# Interface changes in a minibinder against an aminoacyl carrier protein

The target is the aminoacyl carrier protein from Agrobacterium fabrum.

Target sequence: MNATIREILAKFGQLPTPVDTIADEADLYAAGLSSFASVQLMLGIEEAFDIEFPDNLLNRKSFASIKAIEDTVKLILDGKEAA

Starting binder: SRLRLEKLKKKLLKDFLKTAEEEAKKSGKDKEIAESLTKQFIDFINMPGPTEKMVRIFYEFLTYEMILKVKANQ

Predicted complex (target, then binder):
């Protein structure tokens, strides 16, 4: 899961530093994630994990860090009985 | 639906403009930041493609970006 999220972030994040230098808890905006890139990241996460973000999880907290994305994806997958 | 999307765009633009006005009152540099990000939001919601999810997440991140840039300016 972590490696997949990092791959998507590297593909769409347009970050000025290598993604492997970014700690799991680091603020992604402070690391250089633009607001437009965050939309691309959200779409990439949905596709990679075959999930749909519910409205109540489409917020800054869910996308603040790699760890936050991980936790949110796990929460959505745990809510899917087929997952 | 298309009606639901347009209502969302109007609501979030109204909320964003309120935040931008409050941030712009702090200094002239903050006004430039708020105006630049407001233009980005308006341009985004006027594109032919954004879904409700895309509009919501863009709003959340752009609002966060504005607050952080204004705070960093101080």
């Amino acid at each position: 899961m972590n490696a997949t999220i990092r791959e998507i972030l590297a593909k769409f994040g347009q970050l000025p530093t290598p993604v492997d230098t970014i700690a799991d808890e680091a603020d992604l905006y402070a690391a250089g994630l633009s607001s437009f890139a965050s939309v691309q990241l959200m779409l990439g996460i949905e596709e990679a994990f075959d999930i749909e973000f519910p409205d109540n999880l489409l917020n800054r907290k869910s996308f603040a860090s790699i760890k936050a994305i991980e936790d949110t994806v796990k929460l959505i997958l745990d809510g899917k009985e087929a997952a | 639906s298309r009606l639901r999307l347009e209502k969302l765009k109007k609501k979030l633009l109204k909320d964003f403009l309120k935040t931008a006005e409050e941030e712009a009152k702090k200094s002239g540099k903050d006004k430039e930041i708020a105006e630049s990000l407001t233009k980005q939001f308006i341009d985004f919601i006027n594109m032919p493609g954004p879904t409700e999810k895309m509009v919501r997440i863009f709003y959340e991140f752009l609002t966060y970006e504005m607050i952080l840039k204004v705070k960093a300016n101080q």

All structures and outcomes here are computed rather than measured, so read every effect on binding as a prediction.

## 1. R4N, F61T and L62N

Together, R4N, F61T and L62N leave predicted binding about the same, so the starting design remains the template. In the binder's third helix, Phe61 lies against target Leu33, Ser35, Ser38 and Phe63. The smaller threonine keeps both serines and reaches target Tyr29. Binder Asn62 retains the leucine's backbone hydrogen bond to target Ser35 and adds a side-chain bond, which may offset the missing ring. Position 4, in the binder's first helix, makes no lasting contact either way.

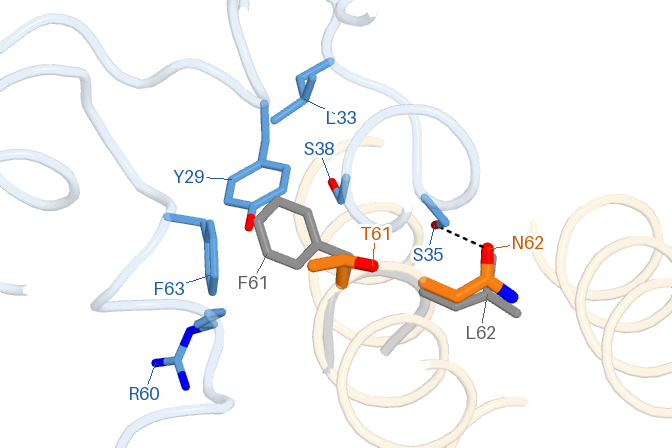
F61T and L62N, with old side chains in gray, new ones in orange, and target residues including Tyr29, Ser35, Ser38 and Phe63 in blue. Throughout, dashed lines are the polar contacts of just the one model drawn; the text follows the consensus of the predictions, so the two can differ.

## 2. I57A

I57A is predicted to strengthen binding, and this variant becomes the template. Binder Ile57, in the third helix, touches target Val39 and Phe63, whereas alanine sits against target Met42 and Leu58. Binder Phe61, a turn along the helix, now reaches target Val39. A plausible reading is that the branched isoleucine crowds this spot, and a lone methyl group lets the helix settle more comfortably.

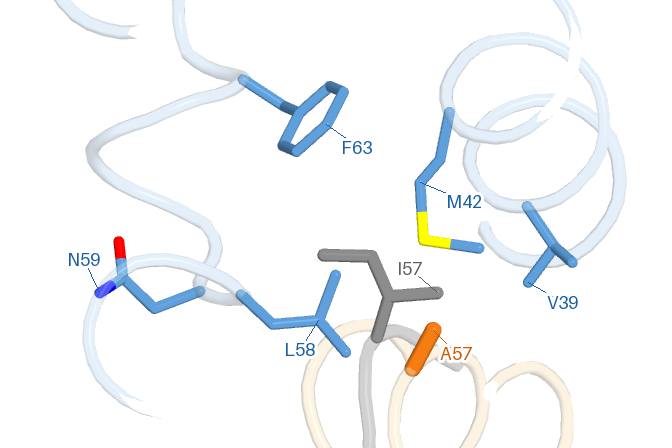
I57A beside target Val39, Met42, Leu58, Asn59 and Phe63.

## 3. F58V

F58V brings a large predicted loss and is dropped. In the template, Phe58 projects from the third helix onto target Ser35, Phe36 and Val39. The variant cannot be placed reliably on the target, so its contacts are unknown. Valine is probably too short to cover this helical patch as the flat ring does.

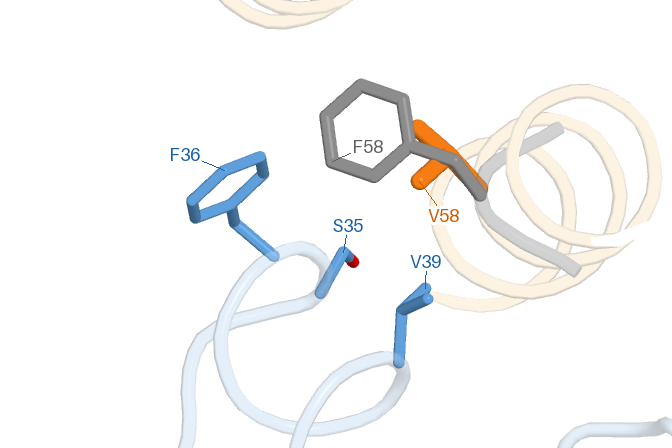
F58V with target Ser35, Phe36 and Val39.

## 4. M54F

M54F ranks lower than the template, so methionine stays. Binder Met54, early in the third helix, rests on target Val39 and Leu43, while the variant has no dependable bound model. Both side chains are hydrophobic, which suggests a problem of shape: methionine can bend to fit where a rigid ring cannot.

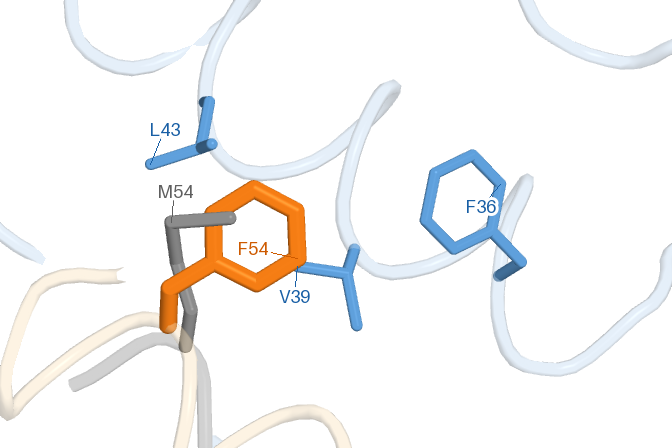
M54F near target Phe36, Val39 and Leu43.

## 5. Y64E

Y64E is computed to be favorable and is carried forward. Tyr64, late in the binder's third helix, leans on target Tyr29 and Arg60. Glutamate gives up Tyr29, lies along target Asn59 and Arg60, and hydrogen bonds to the Arg60 backbone. Binder Leu68 also reaches that arginine, although binder Leu62 loses its backbone bond to target Ser35. The gain may come from the new hydrogen bond and from placing a negative charge near a positive one.

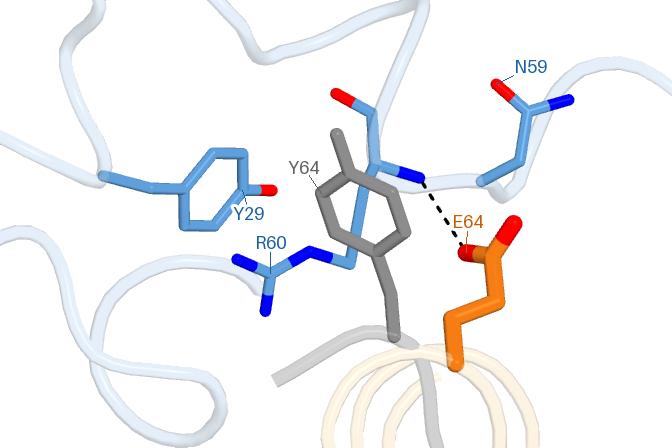
Y64E alongside target Tyr29, Asn59 and Arg60.

## 6. R56T

R56T makes no appreciable difference to predicted binding and is not kept. In this template, Arg56 on the binder's third helix has no persistent partner, and threonine only grazes target Asp55. With little contact lost or made at the position, a neutral result is unsurprising.

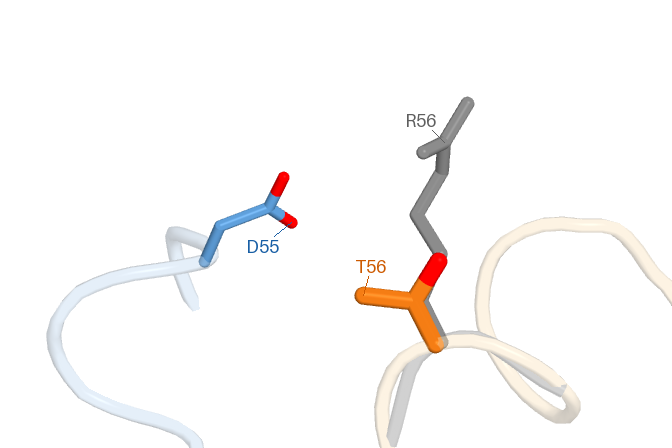
R56T next to target Asp55.

## 7. F58K

F58K is predicted to weaken binding sharply, and the template keeps Phe58. No trustworthy complex emerges for the lysine variant. The change removes the ring covering target Ser35, Phe36 and Val39, and would presumably bury a charge against a largely nonpolar surface.

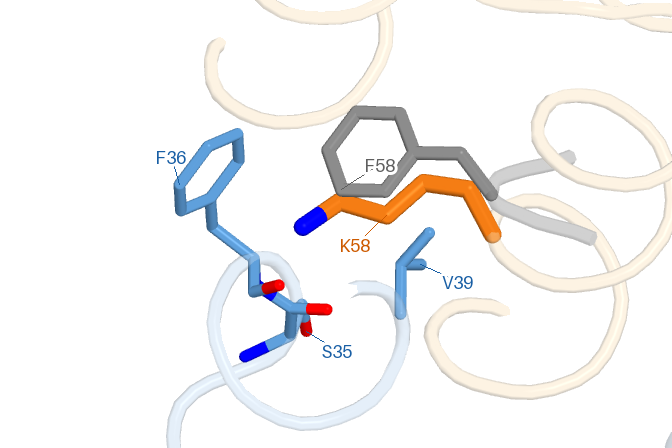
F58K with target Ser35, Phe36 and Val39.

## 8. M54Y, F58W and F61R

The combination of M54Y, F58W and F61R ranks far lower and is discarded. In the template, all three binder residues converge on target Val39, with Phe61 also touching target Ser35, Ser38, Asn59 and Phe63. The variant's placement is too uncertain to read. Added bulk and charge probably disrupt this cluster, but the blame cannot be assigned to one change.

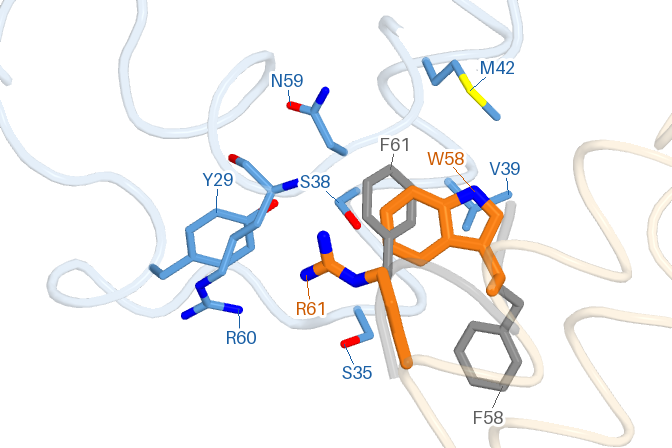
F61R and F58W among target residues including Ser35, Ser38, Val39 and Asn59.

## 9. F61L

With F61L, predicted binding is essentially unchanged, and the template stays as it is. Leucine touches target Asn59 and Arg60, giving up the ring's contacts with target Ser35, Ser38, Val39 and Phe63 and the backbone hydrogen bond to Ser35. Binder Lys53 and Ala57 pick up target Phe53 and Leu58, respectively, which may compensate. As the threonine in variant 1 also suggests, a residue with many contacts can still be replaceable.

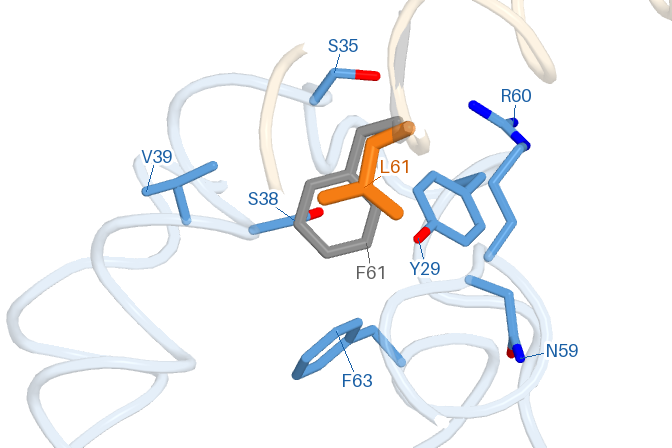
F61L amid target residues including Ser35, Asn59, Arg60 and Phe63.

## 10. F61Y

F61Y is computed to be strongly unfavorable and is rejected. The modeling finds no convincing bound arrangement, although tyrosine adds only a hydroxyl. Binder Phe61 fits between the target's Ser35 to Val39 stretch and its Asn59 and Phe63, so there may be no room at the ring's tip. Excess length fits the evidence better than polarity alone, since leucine is tolerated and so, in combination, is threonine.

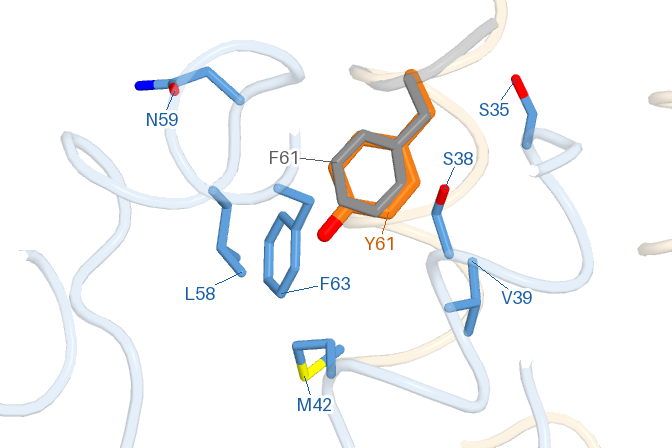
F61Y with target residues including Ser38, Val39, Met42 and Phe63.

## 11. L62S

A large predicted loss follows from L62S, so leucine is retained. Leu62, on the binder's third helix, sits against target Ser35, which serine scarcely reaches. Binder Glu64 also loses its packing against target Asn59 and Arg60, despite new contacts elsewhere. Because the similarly sized asparagine is tolerated in variant 1, size may matter more here than hydrophobicity. The contacts do not fully explain so large an effect.

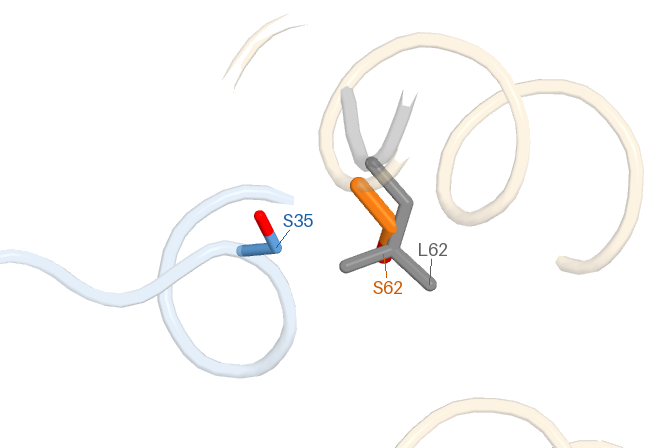
L62S beside target Ser35.

## 12. E64Q

E64Q is predicted to weaken binding and is not adopted. Glutamine preserves the glutamate's contacts with target Asn59 and Arg60, including the hydrogen bond to the Arg60 backbone, while binder Phe61 loses its backbone bond to target Ser35. The two side chains have nearly the same shape, so the comparison suggests that the negative charge itself helps.

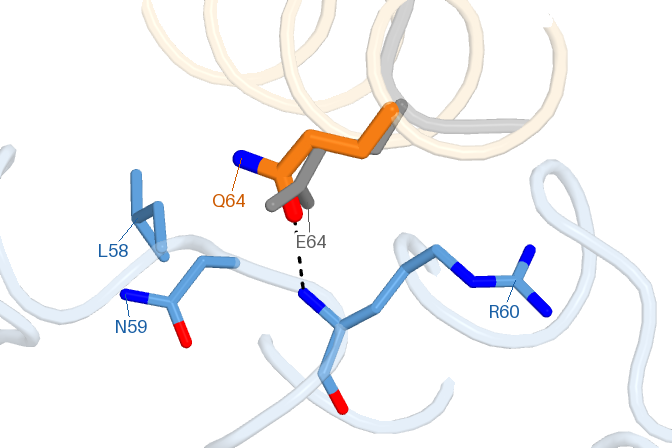
E64Q near target Leu58, Asn59 and Arg60.

## 13. K53W, M54V and F58Y

Combining K53W, M54V and F58Y is computed to be highly unfavorable, and none is kept. Lys53, on the binder's third helix, forms a salt bridge with target Glu46, touches target Met42 and hydrogen bonds to the backbone of target Phe53. Tryptophan cannot supply that charge, and the other changes alter the side chains covering target Phe36, Val39 and Leu43. Without a reliable complex or separate variants, any of the three could be responsible.

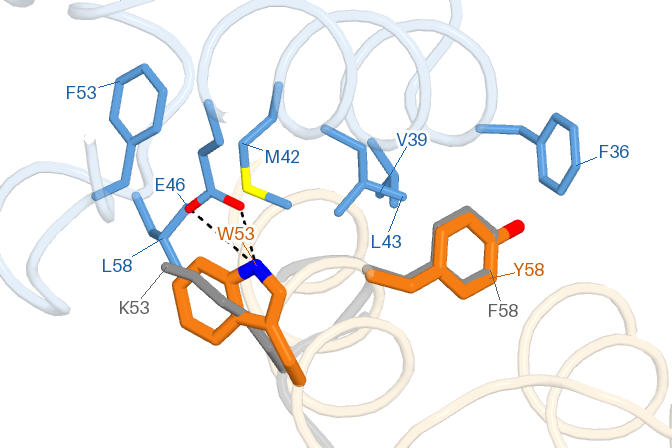
K53W and F58Y with target residues including Phe36, Val39, Glu46 and Phe53.

## 14. P50V, E60L and L68V

P50V, E60L and L68V together give a large predicted gain, and all enter the template. On the binder's third helix, Glu60 only brushes target Leu58, whereas leucine settles against both Leu58 and Asp55. Binder Val68 keeps the contact with target Arg60, and binder loop position 50 has no stable contact before or after.

Elsewhere, binder Arg56 gains a salt bridge with target Asp55, and binder Met47 and Phe61 reach target Phe36 and Leu58, respectively. Replacing a negative charge near Asp55 with a nonpolar surface is an attractive explanation, but no variant isolates E60L, so the credit belongs to the set.

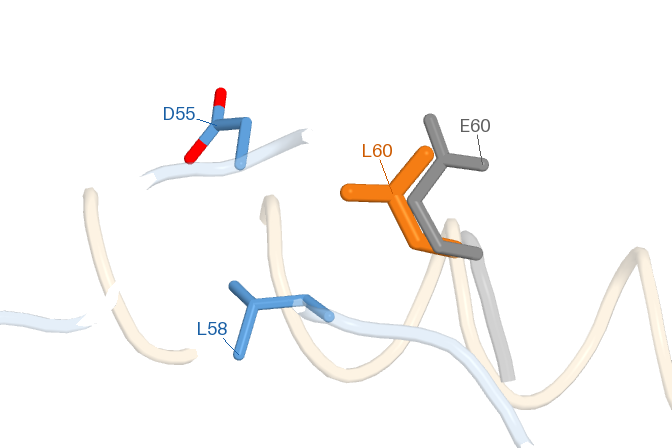
E60L beside target Asp55 and Leu58.

## 15. D30A

D30A ranks higher and is kept. Position 30 lies in the binder's second helix, and neither residue makes a lasting contact with the target, so the interface does not explain the result. Alanine favors helices more than aspartate does and may stabilize the binder's own fold.

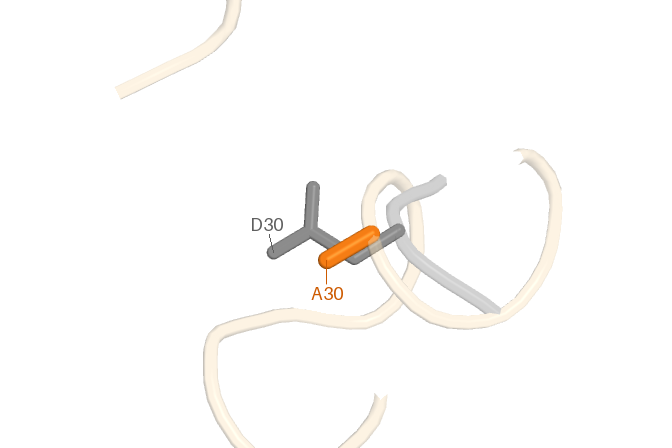
D30A, with no target residue near enough to be drawn.

## The final design and what the target favors

The best design overall carries D30A, P50V, I57A, E60L, Y64E and L68V. It ranks far higher than the start, and its interface is modeled with confidence.

Final binder: SRLRLEKLKKKLLKDFLKTAEEEAKKSGKAKEIAESLTKQFIDFINMPGVTEKMVRAFYLFLTEEMIVKVKANQ

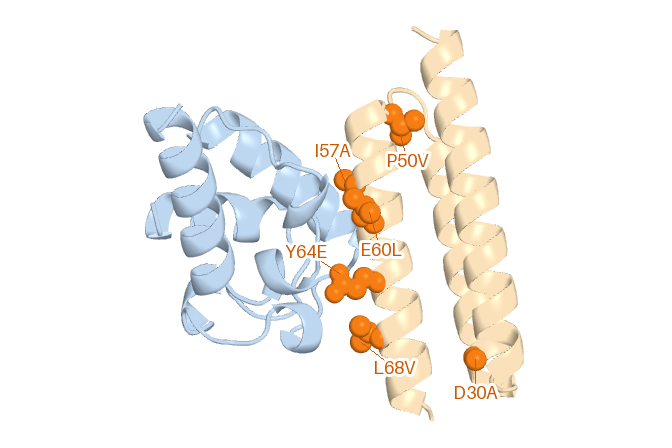
The whole final complex, with the target in pale blue, the binder in pale orange and side chains that differ from the start as orange spheres.

The predictions favor a binder whose third helix lays a closely fitted nonpolar face over target Phe36, Val39, Met42 and Leu43. On the binder, that means phenylalanine at 58, flexible methionine at 54 and small alanine at 57, with Phe44 and Met47 also covering target Phe36. Binder position 61 accepts phenylalanine or leucine, and position 62 appears to need a side chain of about leucine's size beside target Ser35.

Around this core, the favored design matches charges: binder Lys53 pairs with target Glu46, binder Arg56 pairs with target Asp55, and binder Glu64 lies by target Arg60 and bonds to its backbone. Binder Glu65 hydrogen bonds to target Ser35. Leucine at binder position 60 is favored as part of a set with Val50 and Val68, and alanine at 30 helps away from the interface.

The predictions argue against a short or charged residue at binder position 58, phenylalanine at 54, isoleucine at 57, tyrosine at 61, serine at 62 and removal of the negative charge at 64.